User: A lysine flanked by a glutamate and an arginine marks this site on the 3'-phosphoesterase domain of bacterial DNA ligase D. I have a nanobody to go with it.

Target: MRAYVLHKHKADKAGLHYDFRYERNGKLYSWALPKGMPPIGEKRLAIYTEPHSMEWKNFEGKIPKGEYGAGEVEIYDKGNLEIIEEKPSEKITFILNGRRYEGKYSLVRLDKEKWLMIKSSK

Starting nanobody: QVQLQESGGGLVQPGGSLRLSCIASGRTSGIDFMGWFRQVPGKERTFVSGIITDRDDTYYVNSVKGRFTISRDRAKNTVYLQMNSLKPEDTAVYYCAAVDVAELKHYWGQGTQVTVSS

This is the structural model for those sequences.
Amino acid sequence: MRAYVLHKHKADKAGLHYDFRYERNGKLYSWALPKGMPPIGEKRLAIYTEPHSMEWKNFEGKIPKGEYGAGEVEIYDKGNLEIIEEKPSEKITFILNGRRYEGKYSLVRLDKEKWLMIKSSK
Amino acid sequence: QVQLQESGGGLVQPGGSLRLSCIASGRTSGIDFMGWFRQVPGKERTFVSGIITDRDDTYYVNSVKGRFTISRDRAKNTVYLQMNSLKPEDTAVYYCAAVDVAELKHYWGQGTQVTVSS
């Protein structure tokens, strides 16, 4: 079981979006979701960013002006994640167990930075 | 297999407009994403705009928001990129892309040159 956190980020520059993060090898692998987590049967764009340190797992608060991602961050969801299938650099399928979001999801790569997050009906 | 054919590129002055088209043919029913990427010589191809085909949700890189509009004609299997208020930094080869998520297949067009200069 891996730690999972979903940050709601009211960024000064980029505007409101969500950051999906999960723990792997002591880092938080992260994707920005401009339109949030997908409902069942839907796909949403997910933008891969550089892994964050584990300090971000419990972070809430203000990122100061002048810094990357300046704005306000809150924990919108948290819980556990289990990877059930992986094709390196192409696809990750996982079971999410959060307070708000649960079920089977996939992240599928479009290019180096742009991915699709998909929620399966199961 | 899916084939993609771009058109609509060209030379335009700063502040001008162009409309790119991408016609998809072949087995298009499995395509989950269609969109536009651009490449400046010596650099990686980068995302510009895209449509997720199930609900036609659209996405844009921040540098083109408010200037570019992506749209799709489902009946013609065609995706359009309306490019307004063009800037010199928009100069690139523009590629149409389509992705079949289930088969993990990416399809690319040949590219169309867009040049923005005075």
């Amino acid at each position: 079981m891996r730690a999972y956190v979903l940050h709601k980020h009211k960024a000064d520059k980029a505007g409101l979006h969500y950051d999906f993060r999960y723990e792997r090898n002591g880092k938080l692998y992260s994707w920005a979701l401009p339109k949030g987590m997908p409902p069942i049967g839907e796909k949403r764009l997910a933008i891969y960013t550089e892994p964050h340190s584990m300090e971000w797992k419990n972070f809430e608060g203000k990122i100061p002006k002048g810094e990357y991602g300046a704005g306000e961050v809150e924990i919108y969801d948290k819980g556990n994640l289990e990877i059930i299938e992986e094709k390196p650099s192409e696809k990750i399928t996982f079971i999410l167990n959060g307070r708000r979001y649960e079920g089977k999801y996939s992240l599928v790569r479009l290019d180096k930075e742009k991915w699709l997050m998909i929620k399966s009906s199961k | 297999q899916v084939q993609l054919q771009e058109s609509g590129g060209g030379l335009v002055q700063p502040g001008g407009s162009l409309r790119l088209s991408c016609i998809a043919s072949g087995r298009t029913s499995g395509i989950d994403f269609m969109g536009w990427f651009r490449q400046v010589p010596g650099k990686e191809r980068t995302f510009v705009s895209g449509i997720i085909t199930d609900r036609d949700d659209t996405y844009y890189v921040n540098s083109v928001k408010g200037r570019f509009t992506i749209s799709r004609d489902r009946a013609k299997n065609t995706v359009y990129l309306q490019m307004n208020s063009l800037k010199p930094e928009d100069t690139a080869v523009y590629y149409c892309a389509a992705v079949d998520v289930a088969e993990l297949k990416h399809y690319w067009g040949q590219g169309t040159q867009v040049t923005v200069s005075s």

How should I read the trials?

Model: That lysine is the target's K43. Numbering is sequential along each chain, not by an antibody scheme. All structures and outcomes are model predictions, so experiments might show different binding effects. Each trial mutates the working design, the best nanobody so far, and is compared with it.

User: What does D54S/D57W/Y59E do in CDR2?

Model: It ranks far lower, with no reliable pose. Binder Y59 normally rests against target K35 and L45 and hydrogen-bonds to the L45 backbone. Glutamate lacks that ring and reach, though the other mutations may contribute.

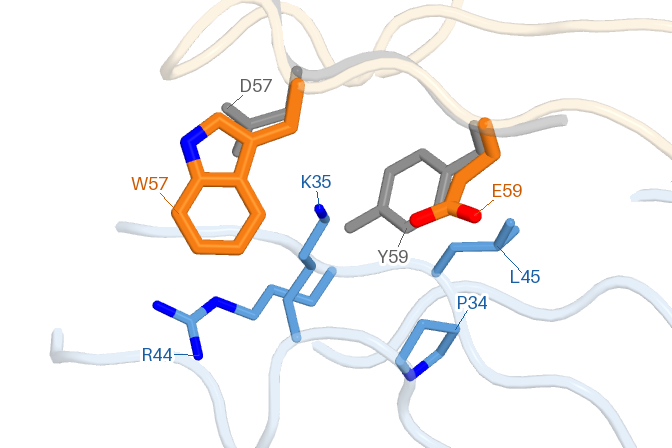
Y59E and D57W near target K35, R44 and L45, with old side chains gray, new ones orange and target residues blue. Only one of the repeated predictions is pictured each time, with dashes for its possible hydrogen bonds; the text goes by what most predictions agree on, which may be fewer bonds.

User: And D32W in CDR1?

Model: This also ranks far lower, and its placement is uncertain. Binder D32 forms a salt bridge with target K43, which a bulky, neutral tryptophan cannot supply.

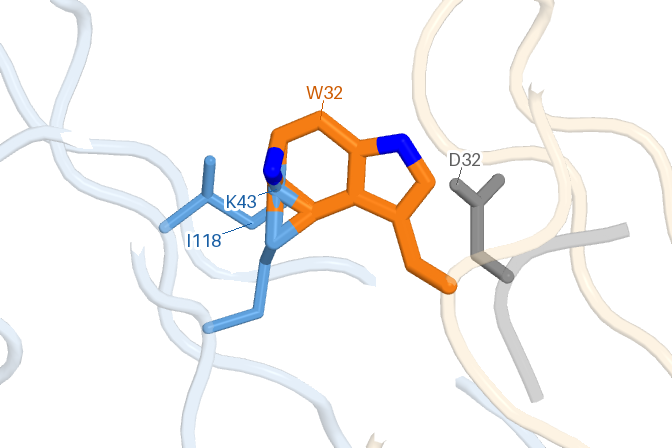
D32W beside target K43 and I118.

User: What about D32A/I52V/V101Y?

Model: The variant ranks far lower and has no dependable pose. Alanine removes the charge facing target K43, valine shortens a side chain touching K43, R44 and L116, and tyrosine adds bulk beside V108. Any could be responsible.

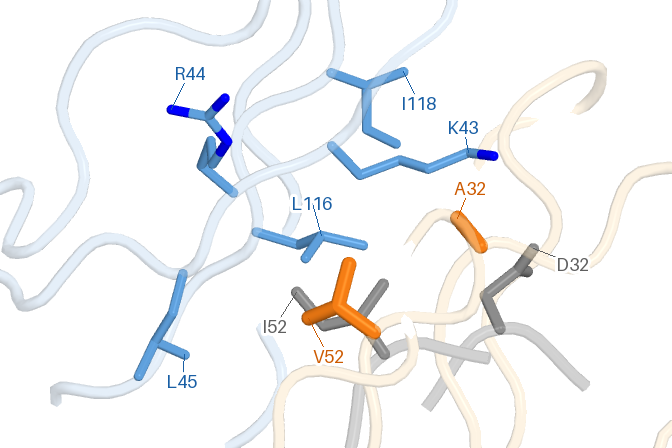
I52V and D32A near target K43, R44 and L116.

User: How does I52L/V99M fare?

Model: It ranks higher and becomes the working design. Binder L52 keeps target K43 and R44 but leaves L116, while the longer M99 in CDR3 still meets L110. The nanobody's framework R45 gains a salt bridge to target D111 and a backbone hydrogen bond to K112. Neither mutation can be credited alone.

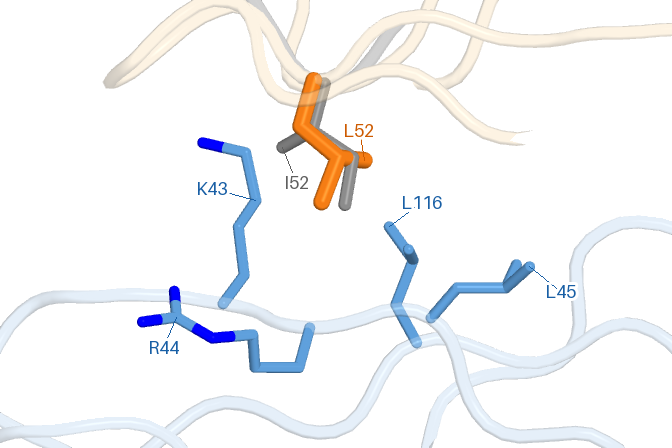
I52L near target K43, R44 and L116.

User: What happens with D32E/V101A/L104W?

Model: It ranks far lower, without a convincing pose. Glutamate keeps the charge facing target K43 but lengthens its reach. In CDR3, alanine offers less to target V108 and I118, and tryptophan adds bulk by K87 and K91. Their effects cannot be separated.

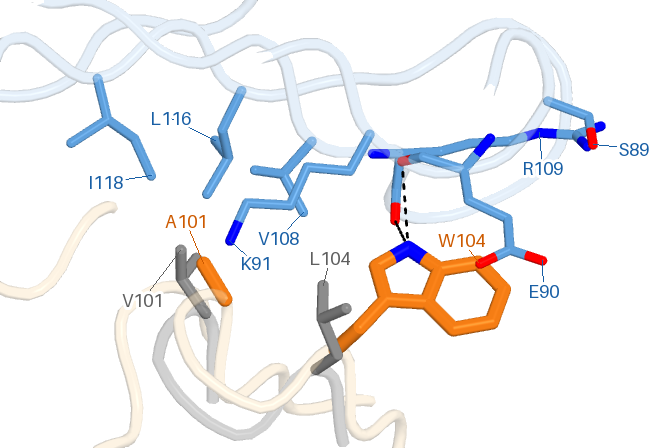
L104W and V101A near target K91, V108 and I118.

User: And D32Y/T58W/H106W?

Model: Far lower again, with the placement unresolved. The salt bridge to target K43 is no longer possible. Large rings also replace binder T58, which makes a backbone hydrogen bond with target K35, and H106, which bonds to the backbone of R109 and L110.

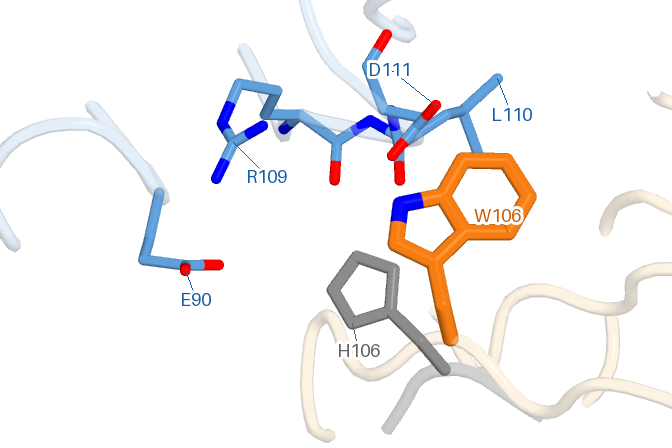
H106W, laid onto the earlier design's pose, near target R109 and L110.

User: How about F33V/Y59L?

Model: The pair ranks far lower and yields no trustworthy pose. Binder F33 lies against target L110, and Y59 against P34, K35 and L45. Smaller aliphatic side chains probably cover these surfaces poorly, and leucine has no hydroxyl to offer the L45 backbone.

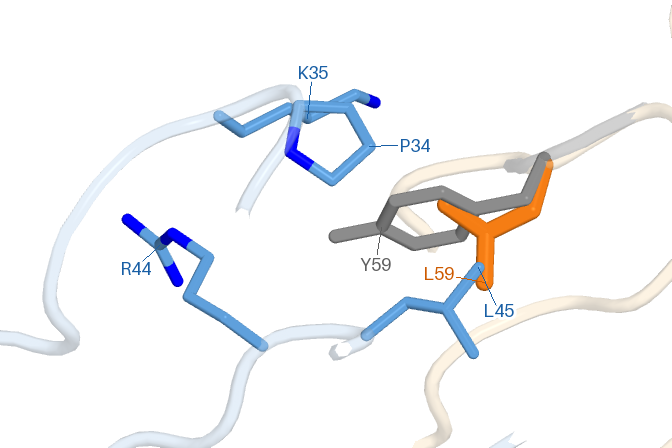
Y59L, laid onto the earlier design's pose, near target P34, K35 and L45.

User: What does H106K do in CDR3?

Model: It ranks about level, so histidine stays. Lysine gives up the hydrogen bonds to the target's R109 and L110 backbone but still leans on L110, suggesting those bonds are dispensable here.

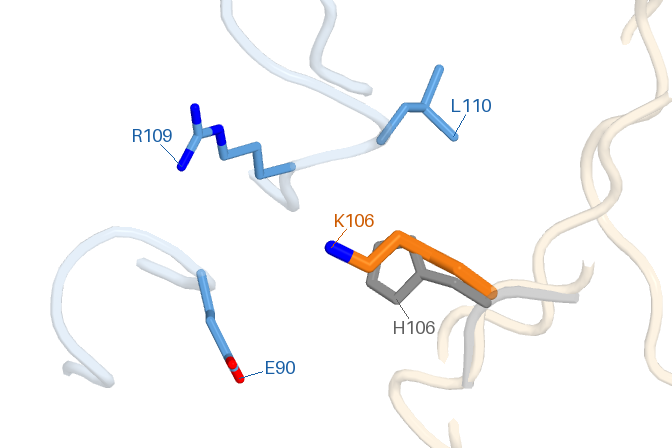
H106K beside target R109 and L110.

User: And D54E in CDR2?

Model: That ranks lower. Binder D54, although near the like charge of target E42, touches K43 and hydrogen-bonds to its backbone. Glutamate only grazes this stretch, and binder L52 and D57 lose their contacts with target R44. The longer side chain may unsettle the loop in this design.

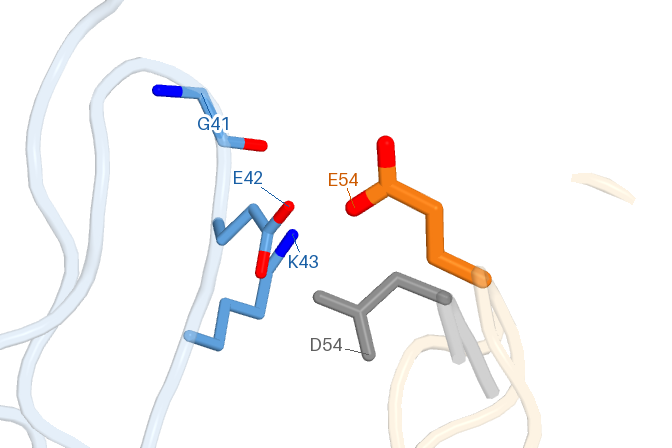
D54E beside target G41, E42 and K43.

User: What comes of I31T/R55N/L104Y?

Model: It ranks higher, and all three mutations carry forward. Binder Y104 meets target E90 and V108, where leucine touched K87 and K91; a ring with a polar tip plausibly suits that mixed surface. N55 gives up arginine's salt bridge to target E42, and position 31 has no lasting contact either way. Binder D57 gains a salt bridge to target K35, while D54 loses its bond to the K43 backbone. The credit belongs to the set.

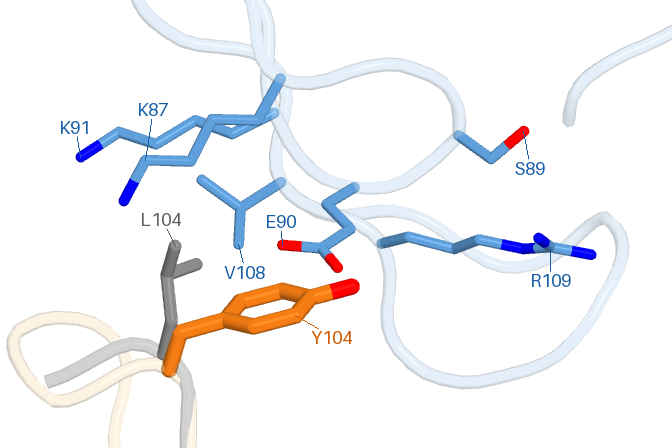
L104Y near target K87, E90, K91 and V108.

User: And D56G/V101S/K105A?

Model: This combination ranks far lower, with no credible pose. Of these binder residues, only V101 holds steady contacts, with target V108 and I118. A small polar serine probably suits them poorly, though the other mutations could alter loop shape.

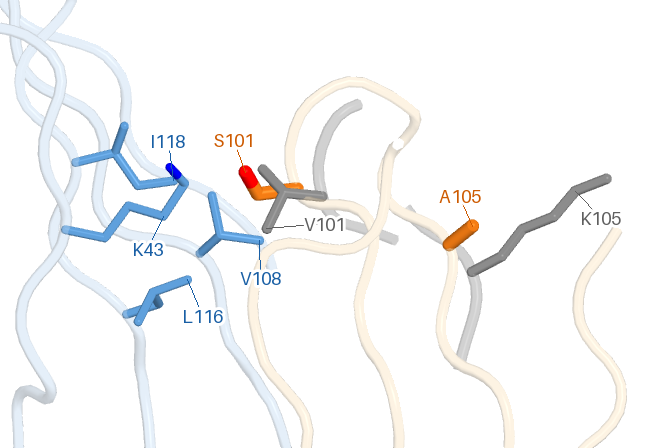
V101S and K105A with target V108, L116 and I118.

User: How does Y59H do?

Model: It ranks far lower. Histidine still touches target K35 and L45, but the hydrogen bond to the L45 backbone disappears, even as binder D54 regains its bond to K43. A ring alone seems insufficient without tyrosine's hydroxyl.

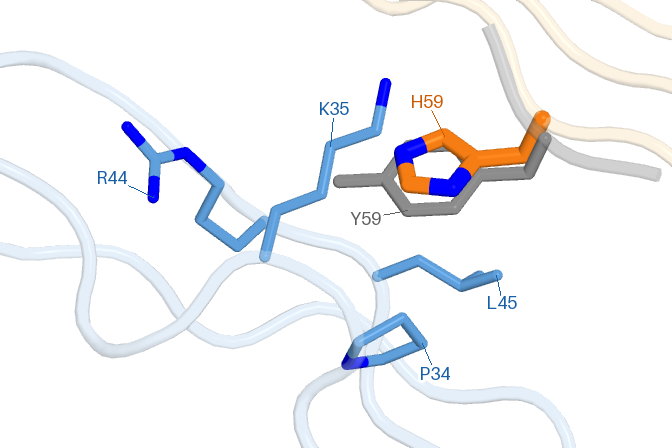
Y59H near target K35 and L45.

User: And Y59N?

Model: Asparagine ranks far lower too. It touches target L45 but loses both K35 and the backbone hydrogen bond, probably because it is too short.

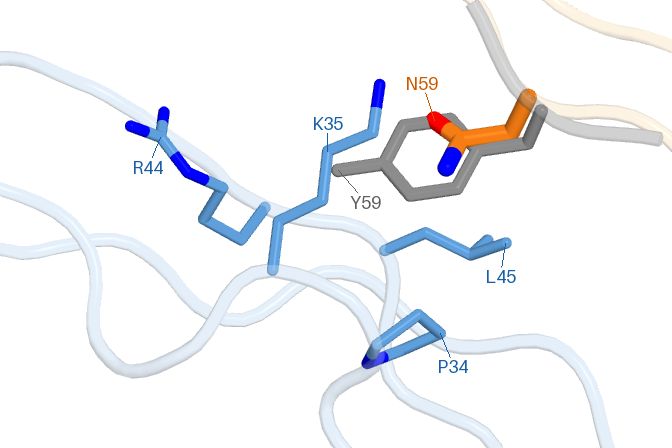
Y59N near target K35 and L45.

User: What about L52I?

Model: Restoring the original isoleucine ranks higher, giving a new working design. Leucine sat against target K43 and R44, whereas isoleucine only brushes K43 and L116. Binder Y59 picks up target R44, and V101 loses V108. These contacts do not clearly explain the gain.

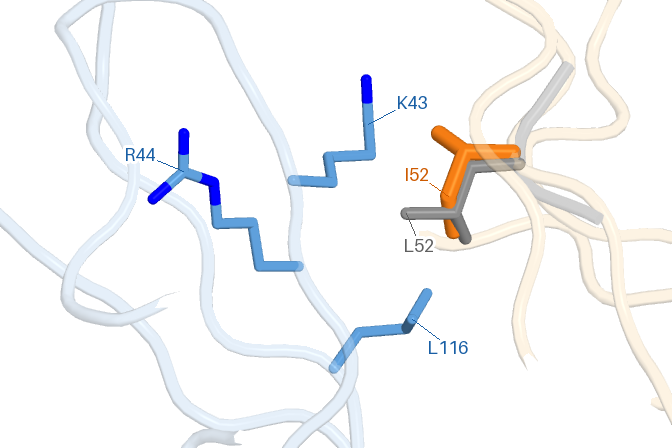
L52I near target K43, R44 and L116.

User: What does D54E/T58D give?

Model: The ranking is essentially unchanged, and neither mutation is kept. Binder D54 now has a salt bridge to target K43, which glutamate preserves, and D58 retains the backbone hydrogen bond with K35. D54E ranked lower alone, so its effect seems to depend on the surrounding residues.

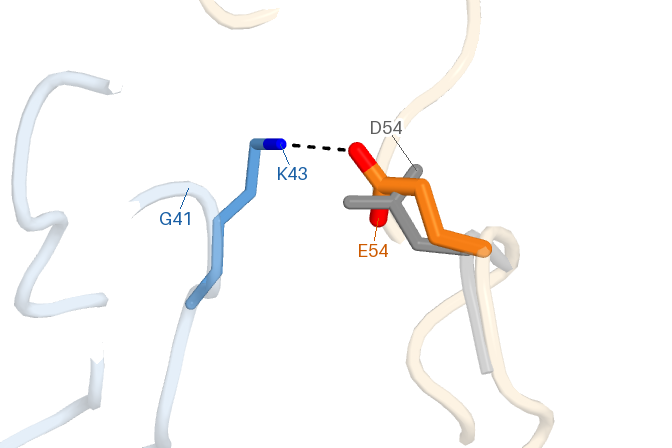
D54E beside target G41 and K43.

User: And G30S in CDR1?

Model: It ranks about the same, so glycine remains. Neither side chain makes steady contact with the target.

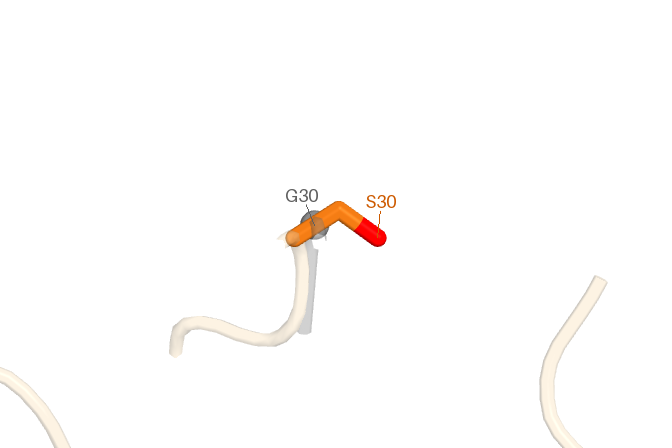
G30S, with no target residue close enough to draw.

User: How does Y59A fare?

Model: It ranks far lower, and no reliable pose remains. A methyl group cannot replace a ring spanning target K35, R44 and L45, or hydrogen-bond to the L45 backbone.

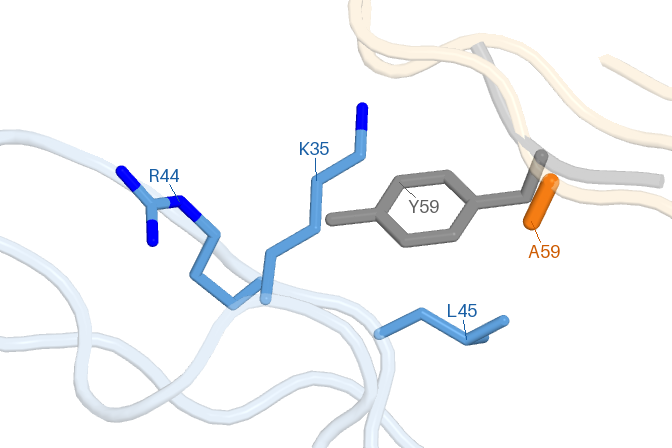
Y59A near target K35, R44 and L45.

User: Which design is best overall?

Model: The one carrying I31T/R55N/V99M/L104Y, with I52 restored. It ranks far higher than the start, and its interface is predicted with confidence.

Final nanobody: QVQLQESGGGLVQPGGSLRLSCIASGRTSGTDFMGWFRQVPGKERTFVSGIITDNDDTYYVNSVKGRFTISRDRAKNTVYLQMNSLKPEDTAVYYCAAMDVAEYKHYWGQGTQVTVSS

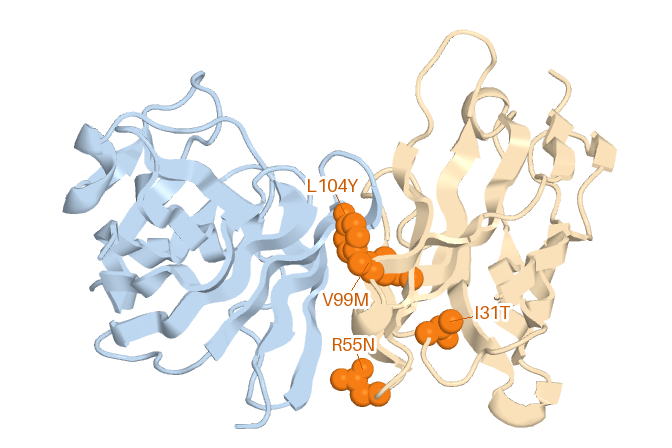
The final complex, with the target pale blue, the binder pale orange and side chains that differ from the start as orange spheres.

User: So what does this target want from a binder?

Model: The predictions most clearly favor tyrosine at binder position 59, lying across target K35, R44 and L45 and bonding to the L45 backbone. They also favor acidic side chains facing the target's lysines: D32 and D54 at K43, and D57 at K35. Every variant replacing D32 ranks far lower, though only tryptophan is tried alone.

Across the target's nonpolar patch, the favored design places F33 and M99 on L110, V101 on I118, and Y104 on V108 and E90, although none of these is tested singly. Its framework R45 pairs with target D111, and isoleucine is preferred to leucine at binder position 52. Binder positions 30 and 106 tolerate serine and lysine, respectively.

The predictions argue against replacing Y59, even with another ring, and against trading D32 for neutral bulk. More tentatively, they discourage making V101 smaller, larger or polar.